Designing a minibinder against a DUF2059 domain protein

The target, a DUF2059 domain-containing protein from Bacteroidota: MKKSLLILSFCVLSLSANAQSTSKIQKINQLLELTGSGKMAIQMMDQMMGSLKISHSKTSEDFLKEFKKEVKAEDITNMIIPIYDKHYTESDIDQLIAFYNSPIGKKMISTMPQVMQESMIVGQNWAKQIIEKSQAKLKEKNNLEK

The starting binder, 93 residues long: SDEEEEEARRREAERLLRQFFRALKRFAKAVAERYEADDSEDEELRRARRELARKLRRIMRMLEKQLDNDDVDVDDKAKLVRFVAMAVAFASQ

Computed backbone of the complex, before any changes:
């Protein structure tokens, strides 16, 4: 009877430890899916591939097609999970998930593309305004020197 | 002649590129071995990372085929090697 209780207790402790470890890895995966980190990395990879300007080699184009088929968003996630596991506690991951599931966290994720686009437009307009002001001053200076 | 100088530059570029590729292949092998040795308690993650090692090894074989193909311009070879090197560096994190 005492040996059976010890064996049962050991089994329960083992199951709890495995569940906790699996739970952290699964939570990190949930966090990365929630924020779209893997999809974003794939989009960046696609942009980098497009910028290579491979000439008209058929075999080089086929290489890029095969590379794109090999690397998926979940592959990026599986590369990153151990990094999060190393740097964050399970409690940290719980808090991050709770934040991104909160109304403000969800809003942050959903609005980021538009916020970035509008920010870029603001920067472009500011740069255009500075260039136009500088050109007007040069034109005015050249006219006075005539 | 300008054609002889251009050909010499091309041959030197290919020699340097193959030298770099050999170093990249050794580095990629080490990265793949680290993924294969992953000791995470999560069996699904271990399995997925072993699959990543297989994908990395396949990508390196595909890249080597490009370098061995004389019909591929050396500039395209260099672009592909540079792109894959960045991917291996990311995977090495």
């Amino acid at each position: 009877m005492k040996k059976s209780l010890l064996i049962l207790s050991f089994c329960v402790l083992s199951l709890s430890a495995n569940a906790q470890s699996t739970s952290k890895i699964q939570k990190i995966n949930q966090l990365l899916e929630l924020t779209g980190s893997g999809k974003m990395a794939i989009q960046m990879m696609d942009q980098m591939m497009g910028s290579l300007k491979i000439s008209h080699s058929k075999t080089s184009e086929d290489f890029l097609k095969e590379f794109k088929k090999e690397v998926k968003a979940e592959d990026i996630t599986n590369m990153i999970i151990p990094i999060y596991d190393k740097h964050y506690t399970e409690s940290d991951i719980d808090q991050l998930i709770a934040f991104y599931n909160s109304p403000i966290g969800k809003k942050m994720i959903s609005t980021m593309p538009q916020v970035m686009q509008e920010s870029m437009i603001v920067g472009q307009n500011w740069a255009k305004q500075i260039i136009e002001k500088s050109q007007a001053k040069l034109k005015e200076k050249n006219n006075l020197e005539k | 002649s300008d054609e002889e100088e251009e050909e010499a530059r091309r041959r030197e570029a290919e020699r340097l590129l193959r030298q770099f590729f050999r170093a990249l292949k050794r580095f990629a092998k080490a990265v793949a071995e680290r993924y294969e040795a992953d000791d995470s308690e999560d069996e699904e993650l271990r399995r997925a990372r072993r699959e990543l090692a297989r994908k990395l090894r396949r990508i390196m074989r595909m890249l080597e085929k490009q370098l061995d193909n004389d019909d591929v311009d050396v500039d395209d070879k260099a672009k592909l090697v540079r792109f894959v090197a960045m991917a291996v560096a990311f995977a090495s994190q």

The site is mostly helical. The target offers a hydrophobic surface that includes Met45, Met49, Leu52, Phe63, Leu64, Phe67 and Met79, with acidic Glu66, Glu70 and Asp75 nearby. The binder meets it mainly through its second and third helices.

All structures and binding effects here are computed, and none is measured. Each design mutates the incumbent, the best binder so far, and is compared with it.

Is R49H predicted to give a better, worse or equivalent binder? A better one. In the binder's second helix, Arg49 hydrogen-bonds to the backbone of target Asn78 and rests against Pro82. His49 keeps both interactions and also packs against Asn78, although binder Tyr35 slips back from target Met79. The compact ring may fit here more snugly than a long, flexible arginine. This design becomes the incumbent.

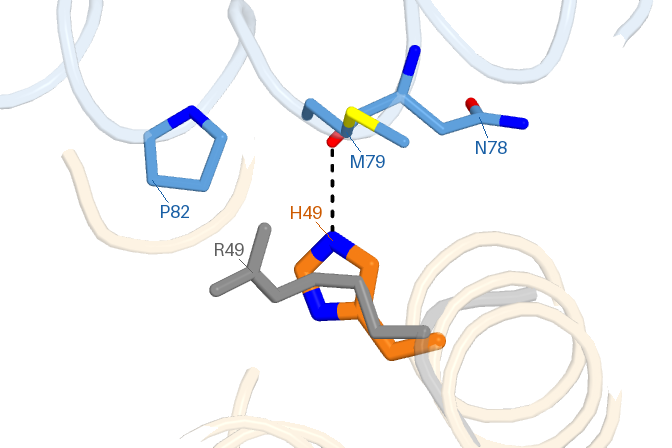
R49H beside target Asn78, Met79 and Pro82, with the old side chain gray, the new one orange and the target's residues blue. Only one of the repeated predictions is pictured each time, with dashes for its possible hydrogen bonds; only those that persist from model to model count as bonds in the text.

Is M86Q bad news for binding? It is predicted to be neither good nor bad. Met86, in the binder's third helix, lies against target Met48, which the more polar glutamine only grazes. Binder Asp76 meanwhile picks up target Ser55. The methionine contact seems to matter little, and the incumbent stays.

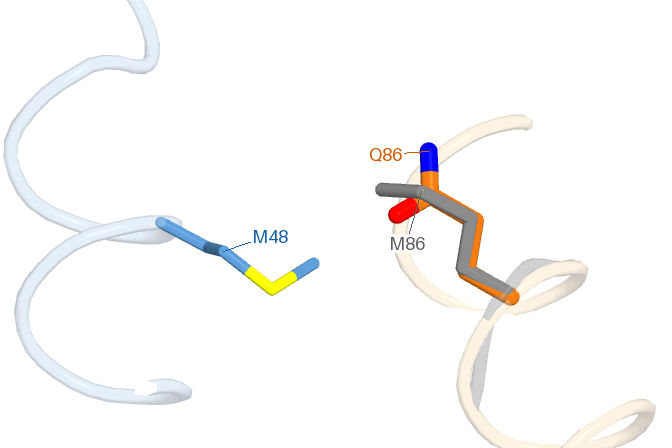
M86Q beside target Met48.

Is L63V with L80W an upgrade over the incumbent? No, it is a large predicted downgrade. Binder Leu63 and Leu80, from the second and third helices, both meet target Phe63, and Leu80 also touches Ile54, Ser60 and Leu64. The mutant has no reliable modelled placement. Shrinking one leucine and enlarging the other may spoil a close fit, but their effects cannot be separated.

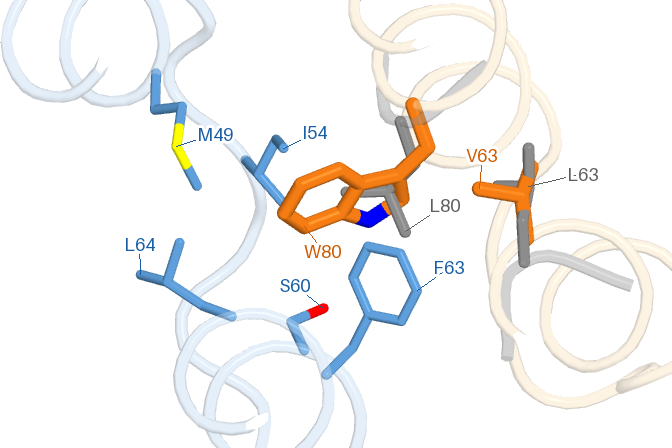
L63V and L80W among target Met49, Ile54, Ser60, Phe63 and Leu64.

Would dropping L63F mean missing a better binder? No, predicted binding declines sharply. The new ring keeps leucine's contact with target Phe63 and reaches Phe67 too. However, binder Gln66 loses its hydrogen bonds to target Ser60, and binder Leu45 leaves target Ile25. The extra bulk probably shifts the binder, so a local gain costs contacts elsewhere.

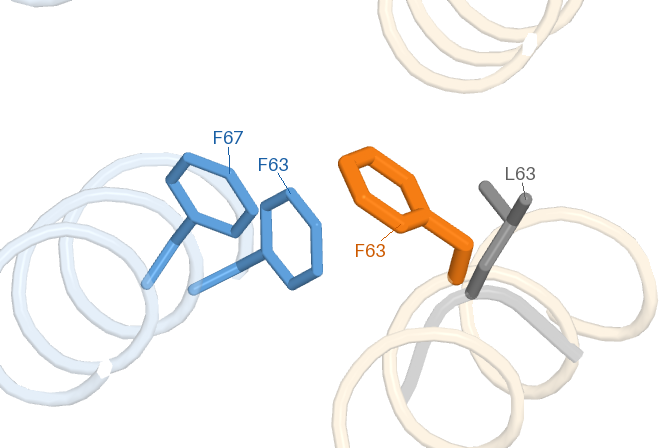
L63F near target Phe63 and Phe67, with the old binder overlaid on the new pose.

Is binding lost with D42E and L63H? Yes, the predicted loss is large. Binder Asp42 sits in a loop against target Ile25, while Leu63 meets target Phe63, and the mutant cannot be placed with confidence. Histidine's polar ring may be a poor substitute for leucine's shape and greasiness, though D42E could contribute.

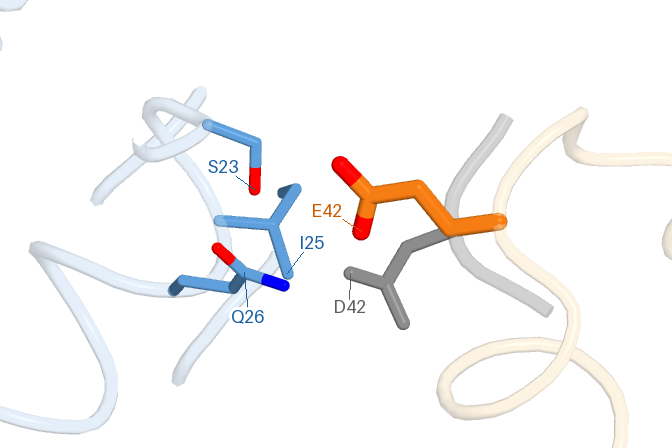
D42E near target Ser23, Ile25 and Gln26, overlaid on the earlier design's pose.

Does F83E make a better, worse or equivalent binder? A far worse one, by prediction. Phe83, in the binder's third helix, nestles among target Met45, Met48, Met49, Leu52, Leu64 and Phe67. With glutamate, no convincing complex emerges. Replacing the ring with a charge in this oily pocket probably sacrifices packing and adds the cost of stripping water from a carboxylate.

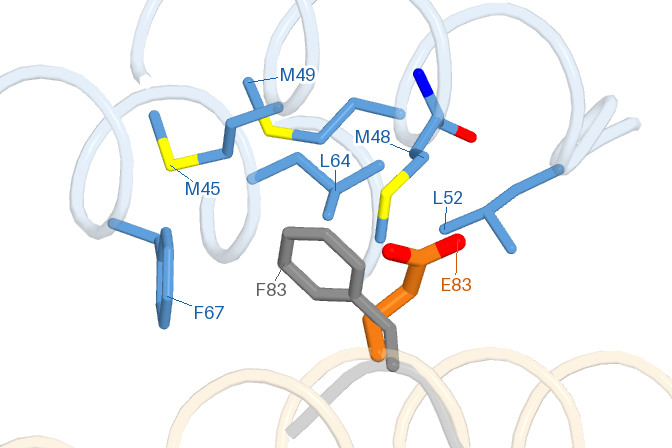
F83E among target Met45, Met48, Met49, Leu52, Leu64 and Phe67, overlaid on the earlier design's pose.

Does F90Y spell trouble for binding? No, the predicted effect is neutral. Phe90, further along the binder's third helix, touches target Ile76, Met79 and Ile80. Tyrosine holds the first two and gives up Ile80. The ring apparently does most of the work and the hydroxyl is tolerated, but the incumbent stays.

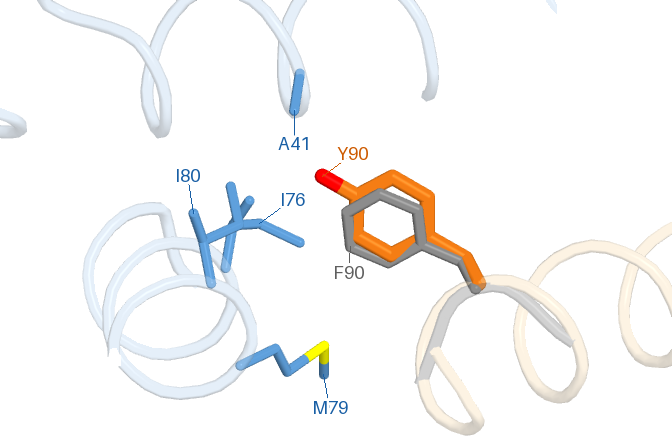
F90Y near target Ile76, Met79 and Ile80.

Is I59Y with Q66L a step up? No, it is a long step down in predicted binding. In the binder's second helix, Tyr59 extends isoleucine's contact with target Phe67 to Glu70 and Val71. Leu66 still touches target Phe63, but cannot make glutamine's hydrogen bonds to Thr59 and Ser60. Binder Val72 and Asp76 pick up those target residues, while binder Leu45, Leu52 and Lys55 each lose a contact. The interface appears to shift, and either mutation could be responsible.

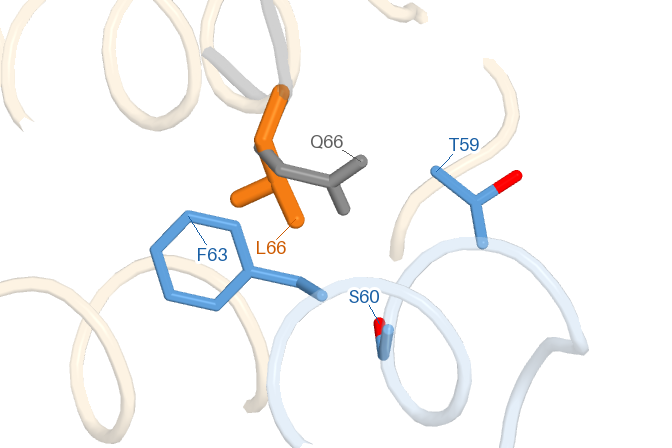
Q66L near target Thr59, Ser60 and Phe63, with the old binder overlaid on the new pose.

Would skipping L45K with D76I forfeit a better binder? No, predicted binding falls steeply. Binder Leu45, in the second helix, packs against target Ile25, Asn78 and Ile81, and binder Asp76, in the third, touches target Ile54. The mutant's position is uncertain. Lysine's charge may sit badly between two isoleucines, but losing the aspartate could also hurt.

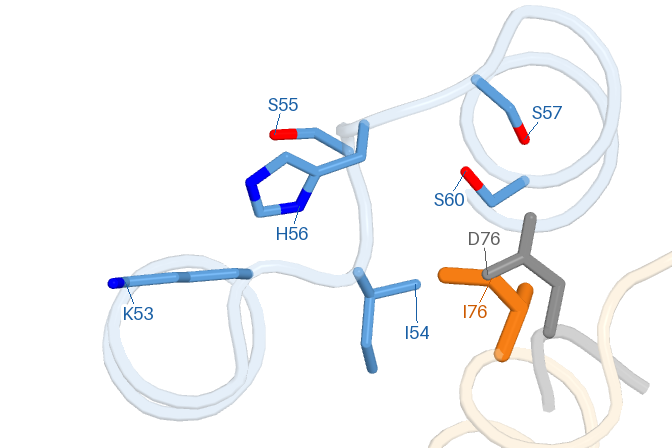
D76I beside the target stretch from Lys53 to Ser57, and Ser60.

Does binding suffer with Y35F and L52A? Yes, heavily, according to the prediction. Tyr35, in the binder's first helix, only brushes target Met79, whereas binder Leu52, in the second, covers target Asp75, Asn78 and Met79. No dependable binding mode remains. A gap left by the small alanine is the likelier cause, although neither mutation is tested alone.

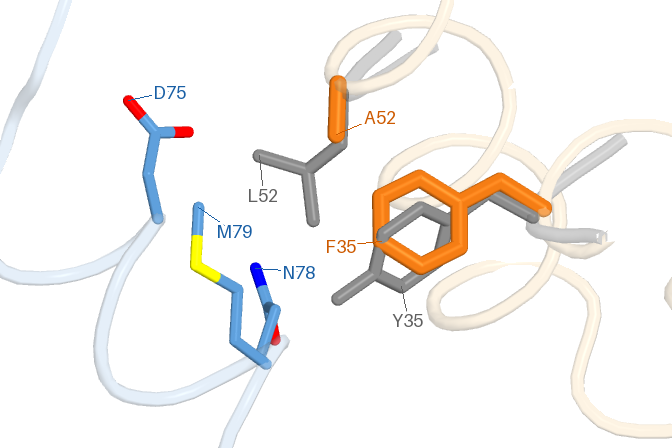
L52A and Y35F with target Asp75, Asn78 and Met79, overlaid on the earlier design's pose.

Is F83I with A87Q better, worse or equivalent? It is predicted to be much worse. Binder Ile83 keeps target Met49, Leu52 and Phe67, but loses the ring's contacts with Met45, Met48 and Leu64. One turn along, Gln87 adds target Val71 to alanine's contact with Phe67. Binder His49, Lys55 and Gln66 also shed interactions. An underfilled pocket and a polar amide on a hydrophobic surface are both plausible causes.

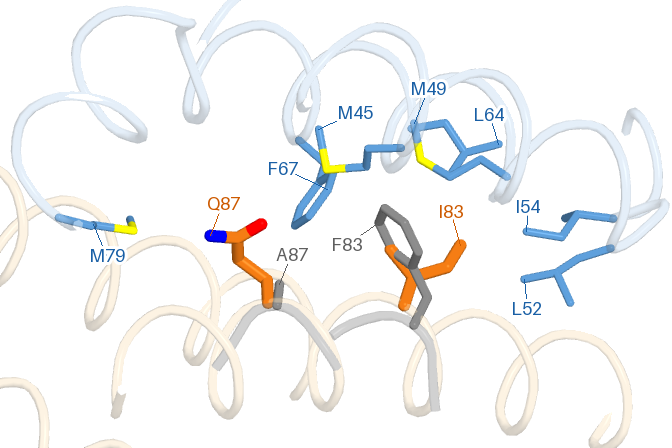
F83I and A87Q among target Met45, Met49, Leu52, Leu64, Phe67 and Met79.

Is L52R bad news? Yes, very bad news for predicted binding. Binder Leu52 lies across target Asp75, Asn78 and Met79, and although arginine might seem a partner for the aspartate, the mutant has no trustworthy placement. The position appears to need hydrophobic packing more than an opposite charge.

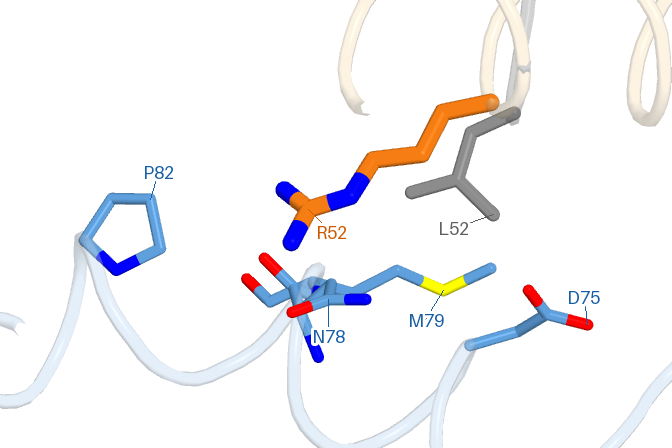
L52R near target Asp75, Asn78, Met79 and Pro82, overlaid on the earlier design's pose.

Does L45I with L52E improve on the incumbent? No, it is a major predicted downgrade. The two binder leucines flank target Asn78, with Leu45 also against Ile25 and Ile81, and Leu52 against Asp75 and Met79. The modelled complex becomes unreliable. Glutamate may repel target Asp75 and cover Met79 poorly, though the branching of Ile45 cannot be cleared of blame.

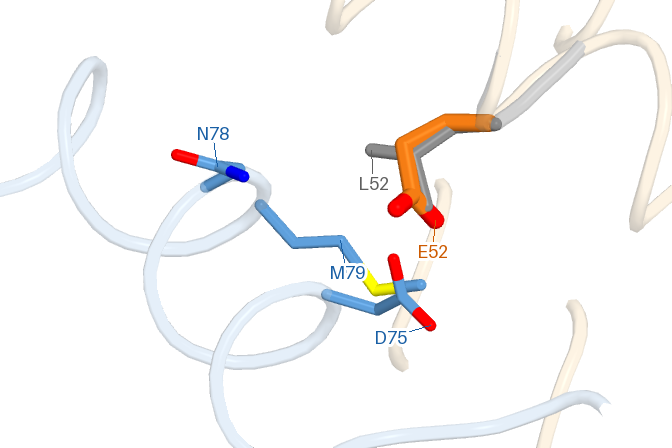
L52E near target Asp75, Asn78 and Met79, overlaid on the earlier design's pose.

Would discarding D76E with F83Y throw away a better binder? No, it is expected to bind far more weakly. Binder Glu76 trades aspartate's contact with target Ile54 for hydrogen bonds to Ser60 and the Ser55 backbone, while binder Gln66 loses its own bonds to Ser60. Binder Tyr83 stays in the pocket but loses target Met45 and Met48. Competition for the serine, a poorly accommodated hydroxyl, or both may explain the drop.

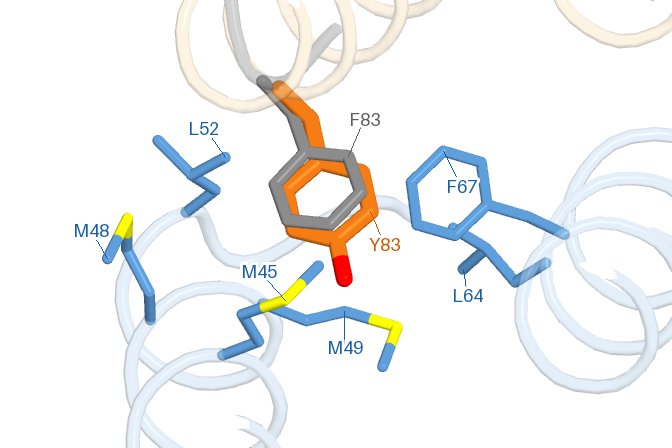
F83Y among target Met45, Met48, Met49, Leu52, Leu64 and Phe67.

Is binding lost with L52I and A87F? No, the prediction is a gain. Binder Ile52 keeps target Asn78 and Met79 while releasing Asp75. Where binder Ala87 touches only target Phe67, Phe87 also reaches Val71 and Met79. Binder Gln66 loses some packing against target Thr59. The ring plausibly fills spare hydrophobic space while isoleucine preserves leucine's role, but the credit belongs to the pair. Both mutations join R49H in the new incumbent.

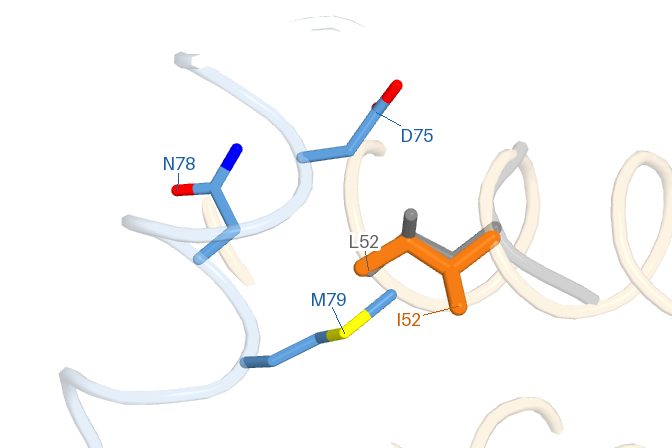
L52I beside target Asp75, Asn78 and Met79.

Does E41A leave the binder better, worse or equivalent? Equivalent, in the prediction. Neither glutamate nor alanine at this binder loop position holds a steady contact with the target, which probably explains the indifference. Binder Tyr35 regains target Met79, but the incumbent stays.

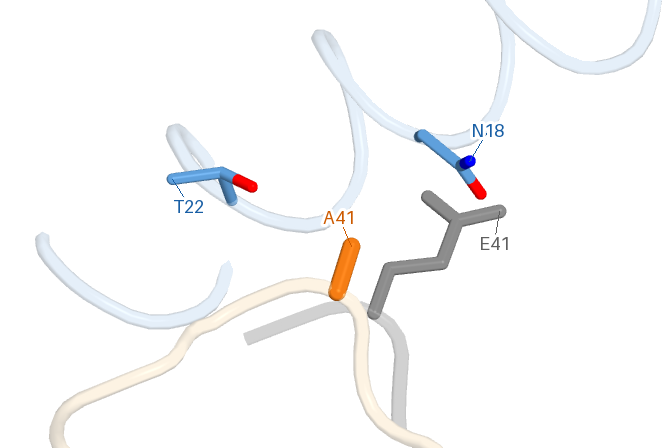
E41A with target Asn18 and Thr22.

Is F87L with F90Y bad news for binding? Yes, predicted binding is much weaker. Binder Leu87 keeps target Phe67 but loses Val71 and Met79, and binder Tyr90 again loses target Ile80. Since F90Y alone is neutral in an earlier incumbent, suspicion falls on removing the ring at 87, although the two mutations may interact.

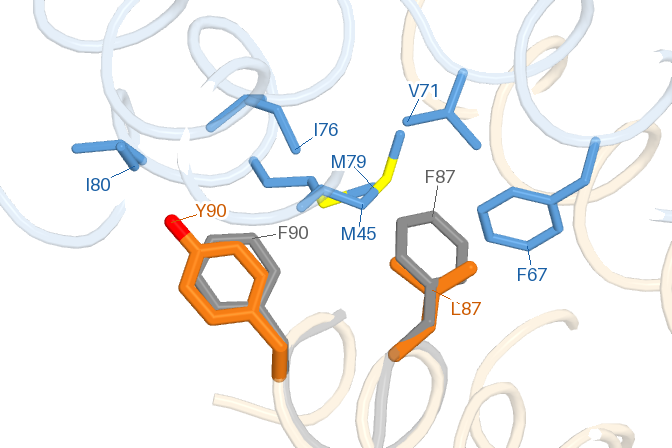
F87L and F90Y among target Met45, Phe67, Val71, Ile76, Met79 and Ile80.

The best design carries R49H, L52I and A87F. Its interface is modelled with confidence, and it is predicted to bind better than the starting binder.

Its sequence: SDEEEEEARRREAERLLRQFFRALKRFAKAVAERYEADDSEDEELRRAHREIARKLRRIMRMLEKQLDNDDVDVDDKAKLVRFVAMFVAFASQ

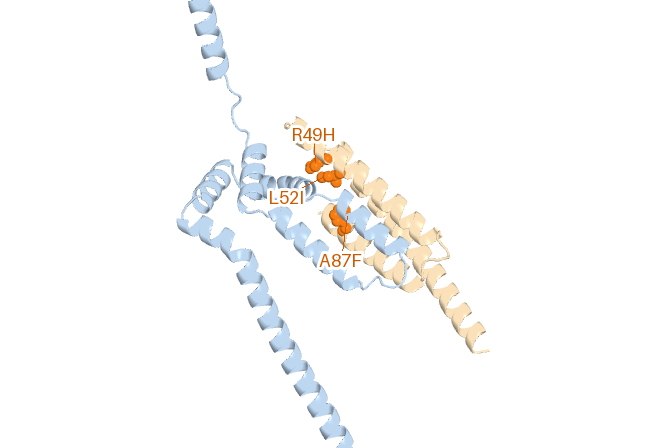
The final complex, with the target pale blue, the binder pale orange and the side chains that differ from the start as orange spheres.

For this target, the predictions favor a closely fitted hydrophobic core. At binder position 83, they favor phenylalanine in the methionine-rich pocket, and at 87, another phenylalanine spanning target Phe67, Val71 and Met79. Binder position 52 suits leucine or isoleucine against target Met79, and 63 suits leucine against target Phe63. Binder Leu45, Ile59 and Leu80 look worth keeping, though they are changed only in pairs. Position 90 accepts phenylalanine or, at least alongside Ala87, tyrosine, while 41 and 86 tolerate the substitutions tried.

Around that core, the predictions favor binder His49 against target Asn78, and the best design retains binder Gln66's hydrogen bonds to target Thr59 and Ser60. It also keeps salt bridges from binder Lys55 and Arg58 to the target's acidic residues, though these go untested. The modelled outcomes argue against charges at binder positions 52 and 83, smaller side chains in the core, and extra bulk at 63 that gains one contact while disturbing others.